Student: The target is a saposin B-type domain-containing protein from Mesorhabditis belari, and the binder is a nanobody. Where do they meet?

Target sequence: MKLLVAAVATLAVVFAQTYRPVDPCQLCDYIINQALHHINRGFTEDQLQKELVSDCQSLQRAYGPDVVQNCIDGVNANIDTIYNDLKAGKHPQAVCYDLGQCSNPNDPTGTYPTHHPKFLRK

Starting nanobody: QVQLVESGGGLVQTGDSLRLSCAASGRTFSIYAVGWFRQAPGKERELVAAINGNGRRTYYADFAKGRFTISRDNAKNMLYLRMSSLKPEDTAVYYCAASRSFSGFPDRASYAYWGQGTQVTVSS

A model of the two together, with the target as the first chain:
Amino acid sequence: MKLLVAAVATLAVVFAQTYRPVDPCQLCDYIINQALHHINRGFTEDQLQKELVSDCQSLQRAYGPDVVQNCIDGVNANIDTIYNDLKAGKHPQAVCYDLGQCSNPNDPTGTYPTHHPKFLRK
Amino acid sequence: QVQLVESGGGLVQTGDSLRLSCAASGRTFSIYAVGWFRQAPGKERELVAAINGNGRRTYYADFAKGRFTISRDNAKNMLYLRMSSLKPEDTAVYYCAASRSFSGFPDRASYAYWGQGTQVTVSS
């Protein structure tokens, strides 16, 4: 006795890109440390904005287009604050606190990782 | 590119508590700062509370401090607003919203993704 299961299972394989999750504090810390590096090399605000957009775009492969667009929108909306705060000597954790992405503006021993942004570099 | 659906609104009495929920769909919920806004008839939409992507930063409007608590569950893609000691002036449509950028946290202009709203009515 054969049980005929007529399963016309059309598996609609939806191509979903599997992107790495990202912590918003770690993402902000990466971008603002890039900004500090560029400022220390003598970039003007306009040069900084263009370069930070490029830094955001480098995240595409690992984190996907939504993270990239969120990053670009954040840079473009806040470039004046980012540039001026870093020029005034505010360190990246404090800038990211002001941007609402990190929880401790004075973190030499705080709650978010001090580890290198190297995990974002590829 | 996140879709948001609110629930939990209704008619309650002065002094009651109510919990609003917002179900999010789409990828990467944890990158978005999210918040609750409200709009009473004839008034502009105003921020009630917001929470950053990892849940470690919160902001409250002055009228909400001490009475409302925002929270999120990234594993379930959920945003919550616990409202206590409700007053008739809390009567409004409440909206769940997500920010387009990683900044502009309390600024209404930063929010690009909106739910359709849930009505909260507080009777005297």

Tutor: The site spans target helices around Leu27, Asn70 to Asn78 and Tyr97, plus loops around Val22 and Gln101. Every structure and outcome here is a computed prediction, untested by experiment. Numbering runs sequentially along each chain, without an antibody scheme.

At the start, binder Ile31 in CDR1 rests against target Val22 and Asn70. In CDR2, binder Arg57 hydrogen-bonds to the target backbone, and in CDR3, binder Phe102 lies against target Cys28, Cys71, Gly74 and Gln101. Each design is made from, and compared with, the best so far, called the reference.

Student: What do R100H and S103Q in CDR3 do?

Tutor: The design ranks worse. Binder His100 still meets target Asp73 but lacks the backbone hydrogen bond that Arg100 makes to target Asn70. Binder Gln103, like the serine, only brushes the target. Losing a positive charge beside an aspartate may matter, though the mutations are not separated.

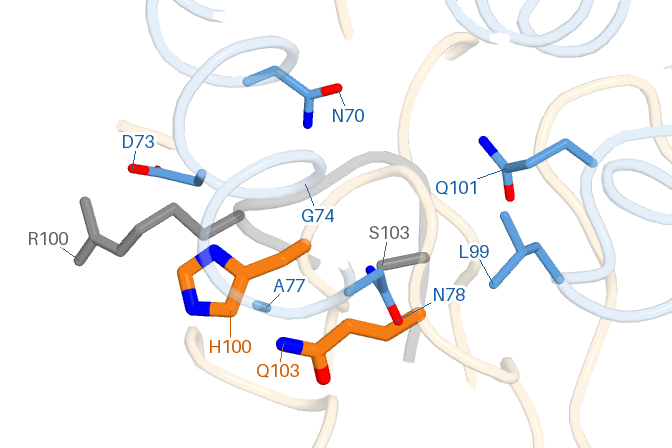
R100H and S103Q near target Asn70, Asp73 and Asn78, with old side chains gray, new ones orange and target residues blue. The close-ups each come from a single predicted structure, whose polar contacts are dashed; the description keeps to bonds found in a majority of the models.

Student: How about R56K and R57Q in CDR2?

Tutor: They are predicted to be harmful. Binder Arg56 only grazes target Ser103, whereas Arg57 lies along target Tyr97, Cys102 and Ser103 and bonds to the backbones of Tyr97 and Cys102. The variant has no reliable placement, but I suspect glutamine cannot match arginine's reach to those backbones.

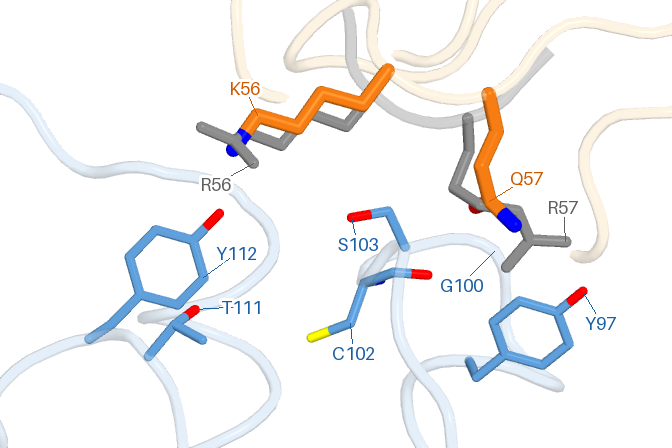
R56K and R57Q with target Tyr97, Cys102 and Ser103.

Student: And Y59R, in the same loop?

Tutor: It ranks far worse. Binder Tyr59 has no lasting contact with the target, and the variant cannot be placed with confidence, so the contacts do not explain this result.

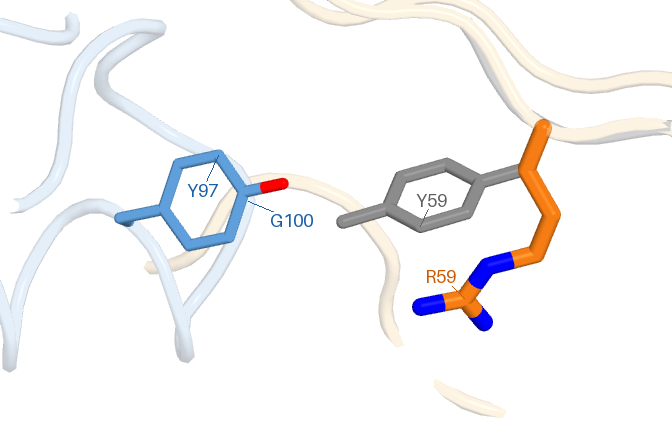
Y59R laid onto the earlier design's pose, with target Tyr97 and Gly100.

Student: What happens with S101L and A109E in CDR3?

Tutor: They are predicted to be advantageous, and this design becomes the reference. Binder Ser101 touches target Asp73, while Leu101 instead settles against target Leu27 and Asn70, its backbone bonding to target Asn78. Binder Arg27, Tyr32 and Asn52 gain hydrogen bonds to the target's Tyr63 backbone, Asn70 and Ser103, respectively, although binder Asn54 leaves target Pro24.

Leucine plausibly helps by covering a hydrophobic patch beyond serine's reach. Binder position 109 makes no steady contact either way, but neither mutation can take sole credit.

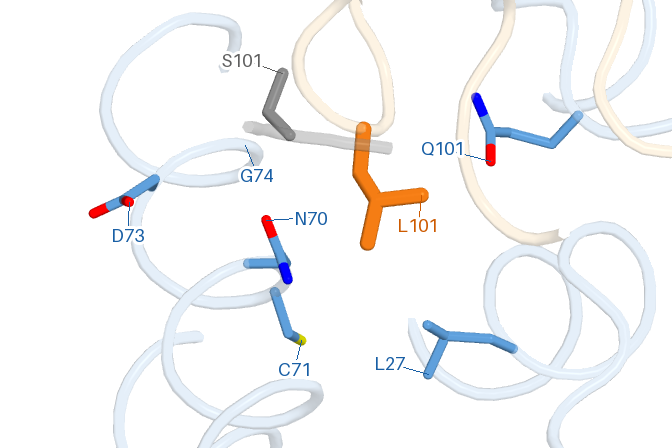
S101L with target Leu27, Asn70 and Asp73.

Student: What about S30M in CDR1 with S103H in CDR3?

Tutor: The pair is predicted to be very damaging. Binder Met30 presses on target Pro24, which serine only skims. Binder His103 trades serine's hydrogen bond to target Asn78 for backbone bonds with target Leu99 and Gly100, and binder Arg27 loses its bond to target Tyr63. Despite the new contacts, larger side chains may fit poorly at one or both positions.

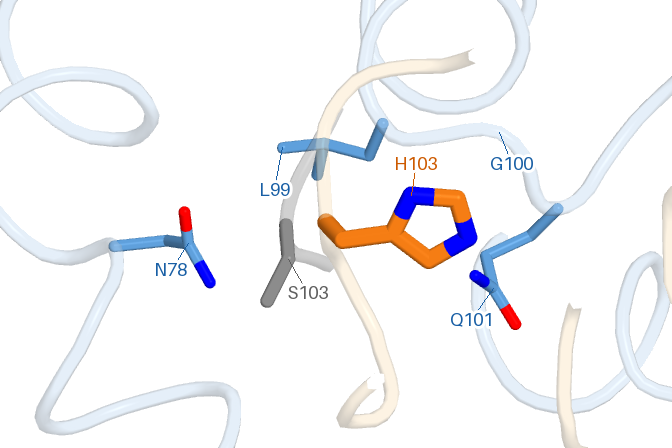
S103H with target Asn78, Leu99, Gly100 and Gln101.

Student: And S103G alone?

Tutor: That ranks worse. Glycine removes the hydroxyl of binder Ser103, and the hydrogen bond to target Asn78 disappears. That loss is a likely cause, perhaps along with a more flexible loop.

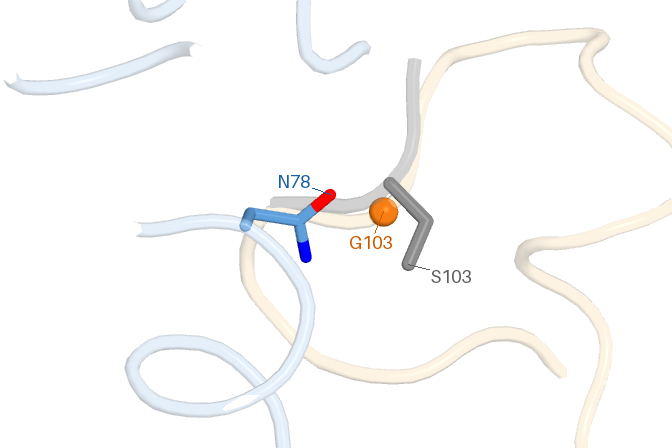
S103G beside target Asn78.

Student: How do L101S and G104L in CDR3 fare?

Tutor: They are predicted to be harmful. Back as serine, binder position 101 gives up its packing against target Leu27 and Asn70 and its bond to target Asn78. Binder Leu104 loses the backbone bond that Gly104 shares with target Leu99. The nanobody shifts, exchanging several CDR1 and CDR2 hydrogen bonds for others. This fits a useful role for Leu101, though bulk at 104 could also be responsible.

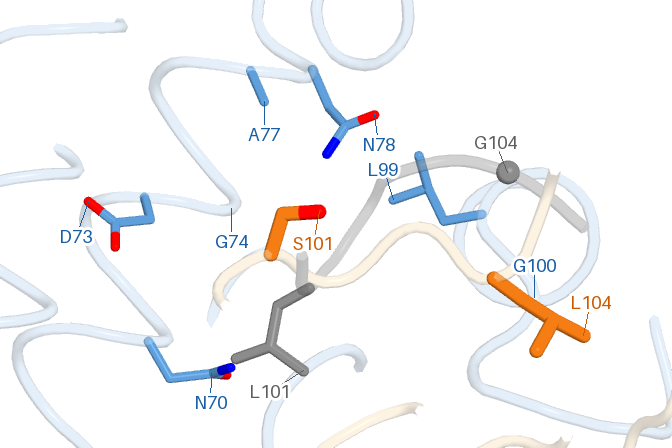
L101S and G104L with target Asn70, Asn78 and Leu99.

Student: What does G53Y do in CDR2?

Tutor: It is predicted to be very harmful. Binder Gly53 lies just within reach of target Pro24, and the tyrosine variant has no dependable pose. There may be no room for a ring, or the loop may need glycine's backbone freedom.

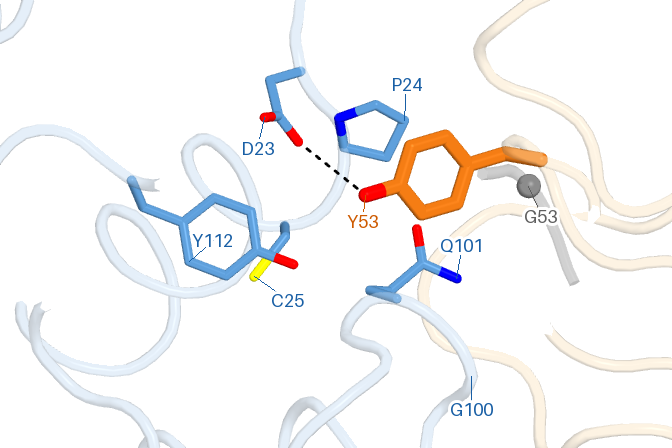
G53Y with target Asp23, Pro24 and Cys25.

Student: And R27V in CDR1 with R57Y in CDR2?

Tutor: This design ranks far worse. In the reference, binder Arg27 leans on target Tyr19 and bonds to the backbone of target Tyr63, while binder Arg57 bonds to that of target Tyr97. The variant's placement is uncertain. Valine's side chain cannot donate a hydrogen bond and tyrosine is less adaptable than arginine, so either mutation could be costly.

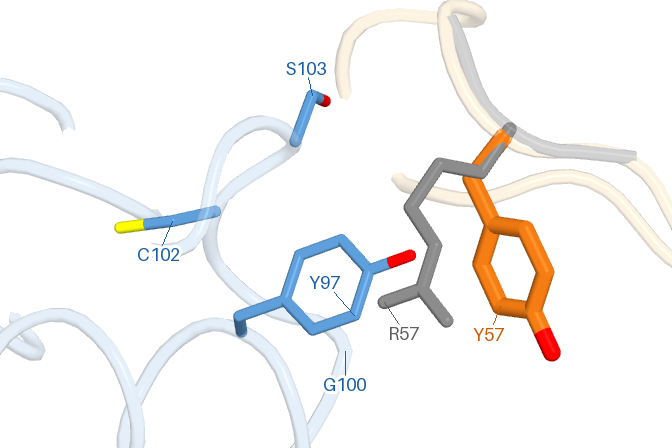
R57Y laid onto the earlier design's pose, with target Tyr97, Cys102 and Ser103.

Student: What about R57T with G104L?

Tutor: Together they are predicted to be highly damaging, and no convincing pose emerges. Binder Arg57 and Gly104 hold the target backbone at Tyr97 and Leu99, respectively. Threonine may be too short and leucine too bulky to keep that arrangement, but their shares are unknown.

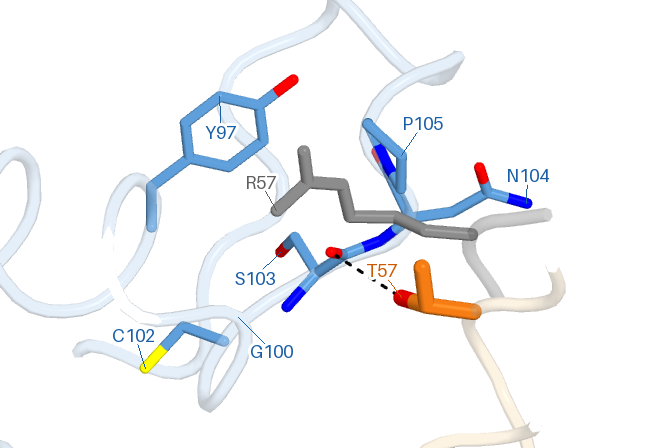
R57T with target Tyr97, Cys102 and Ser103.

Student: How does R56G in CDR2 do?

Tutor: It is predicted to be helpful and is carried into the new reference. Binder Arg56 rests on target Ser103, while Gly56 hardly reaches it. No new contact explains the gain. Glycine may let the loop relax, or remove a long side chain that contributes little.

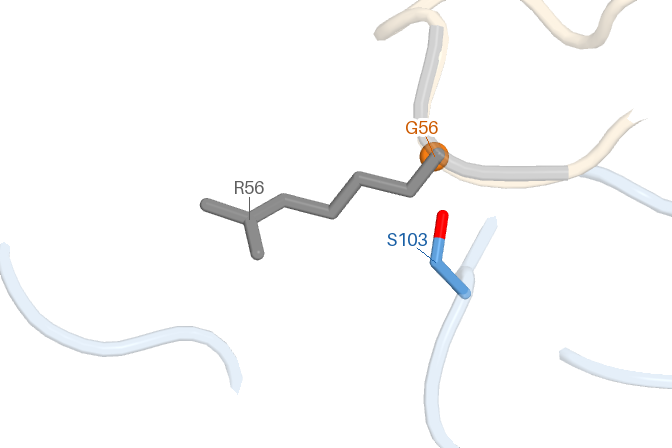
R56G beside target Ser103.

Student: What does R100L do in CDR3?

Tutor: It ranks far worse. Binder Arg100 now only brushes target Asp73 and Ala77, whereas Leu100 sits against target Asp73 and Gly74. Neighboring contacts rearrange: CDR1 gains packing on target Val67, but binder Tyr32 loses its bond to target Asn70. Binder Leu101 stops packing on that asparagine and moves its backbone bond there from target Asn78. Arginine's charge may suit this acidic spot even without close contact.

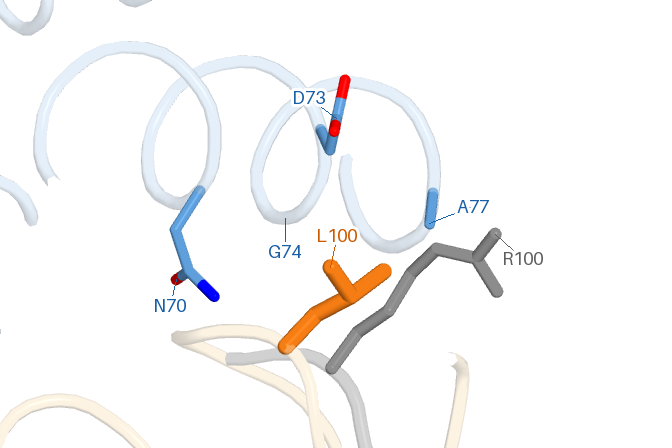
R100L with target Asn70, Asp73, Gly74 and Ala77.

Student: And R100L together with D107K?

Tutor: That is predicted to be very damaging too. Here binder Leu100 scarcely meets the target, and position 107 in CDR3 has no stable contact as aspartate or lysine. The losses seen with R100L alone do not recur, so removing arginine is a likelier shared cause than any one rearrangement.

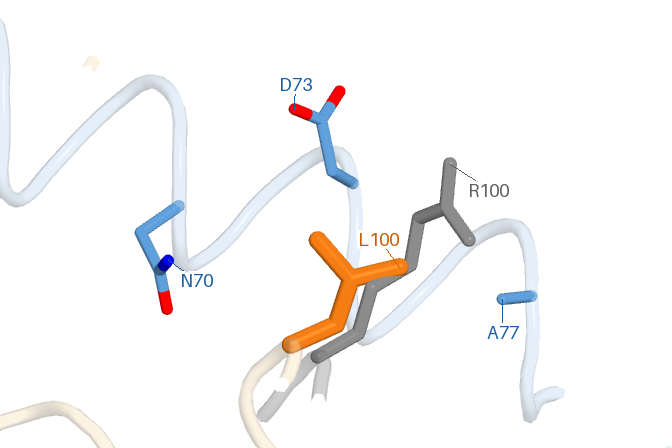
R100L with target Asn70, Asp73 and Ala77.

Student: What about I31T in CDR1?

Tutor: The design ranks worse. Binder Thr31 stays against target Val22 but replaces isoleucine's packing on target Asn70 with a hydrogen bond. Nonpolar coverage seems to be worth more here than a polar bond that must compete with water.

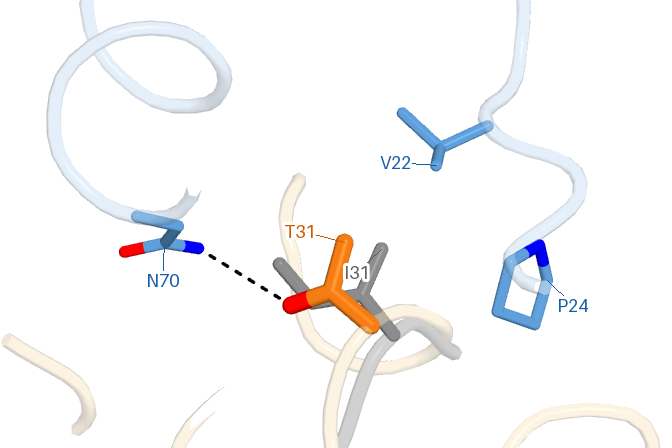
I31T with target Val22, Pro24 and Asn70.

Student: How do V34M in CDR1 and S103G fare together?

Tutor: They are predicted to be tolerated, ranking about level, and the reference stays. Binder position 34 has no steady target contact with either residue. In this reference, binder Ser103 only grazes target Asn78, so glycine has no hydrogen bond to remove. That may explain the difference from S103G earlier, although Met34 could also compensate.

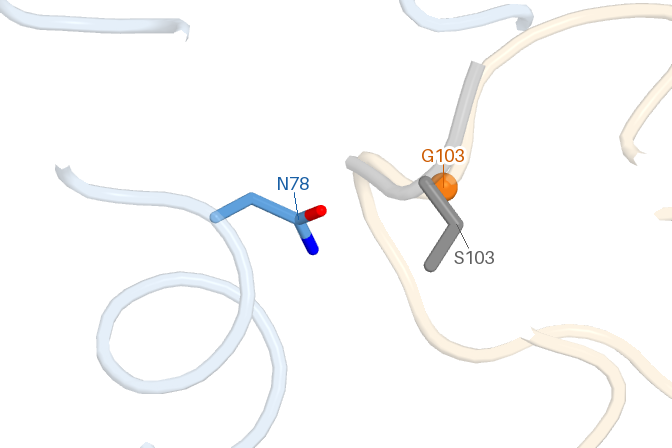
S103G with target Asn78.

Student: And S30Y in CDR1?

Tutor: It is predicted to be very harmful. Binder Tyr30 keeps serine's bond to the backbone of target Val22 and spreads over target Pro21, Val22 and Pro24. CDR3 gains contacts too, but binder Gly104 loses its backbone bond with target Leu99. Bulk at one edge may disturb the fit elsewhere, which would also agree with the design containing S30M.

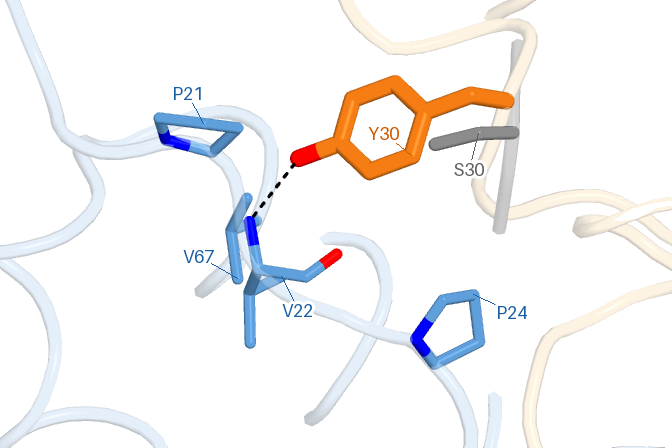
S30Y with target Pro21, Val22, Pro24 and Val67.

Student: Which design is best overall?

Tutor: The one carrying S101L, A109E and R56G. It ranks far better than the start, and its interface is predicted with confidence.

Final sequence: QVQLVESGGGLVQTGDSLRLSCAASGRTFSIYAVGWFRQAPGKERELVAAINGNGGRTYYADFAKGRFTISRDNAKNMLYLRMSSLKPEDTAVYYCAASRLFSGFPDRESYAYWGQGTQVTVSS

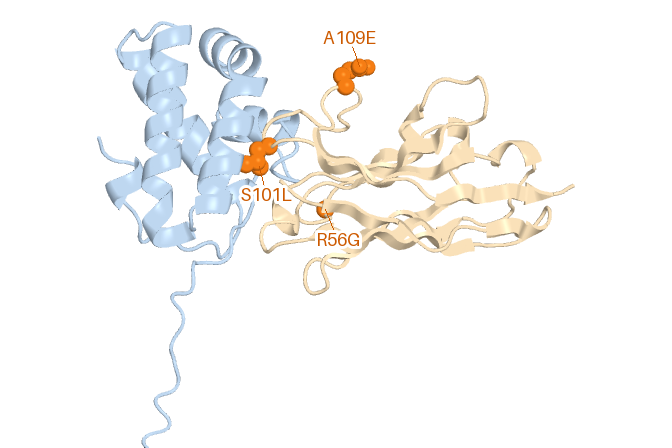
The whole final complex, with the target pale blue, the binder pale orange and side chains that differ from the start as orange spheres.

Student: So what does this target want from a binder?

Tutor: The predictions favor a hydrophobic center in CDR3. Binder Leu101 rests on target Asn70, and binder Phe102 nestles among target Cys28, Ile31, Val75 and Leu99, with both backbones bonding to target Asn78. Nonpolar Ile31 on the binder covers target Val22 and Asn70.

Around that center they favor hydrogen-bond donors. Binder Arg27 reaches the backbones of target Arg20 and Tyr63 and forms a salt bridge with target Asp66, while binder Arg57 holds the backbone of target Tyr97. Binder Tyr32 bonds to target Asn70, and binder Asn52 and Asn54 to target Ser103.

They also favor small residues at binder positions 30, 53 and 56, and probably at 103 and 104. They disfavor replacing binder Tyr59 or Arg100, despite their sparse contacts, and every design that replaces Arg57 ranks lower, though always with another mutation. Adding bulk merely to touch more of the target is no guarantee of better predicted binding.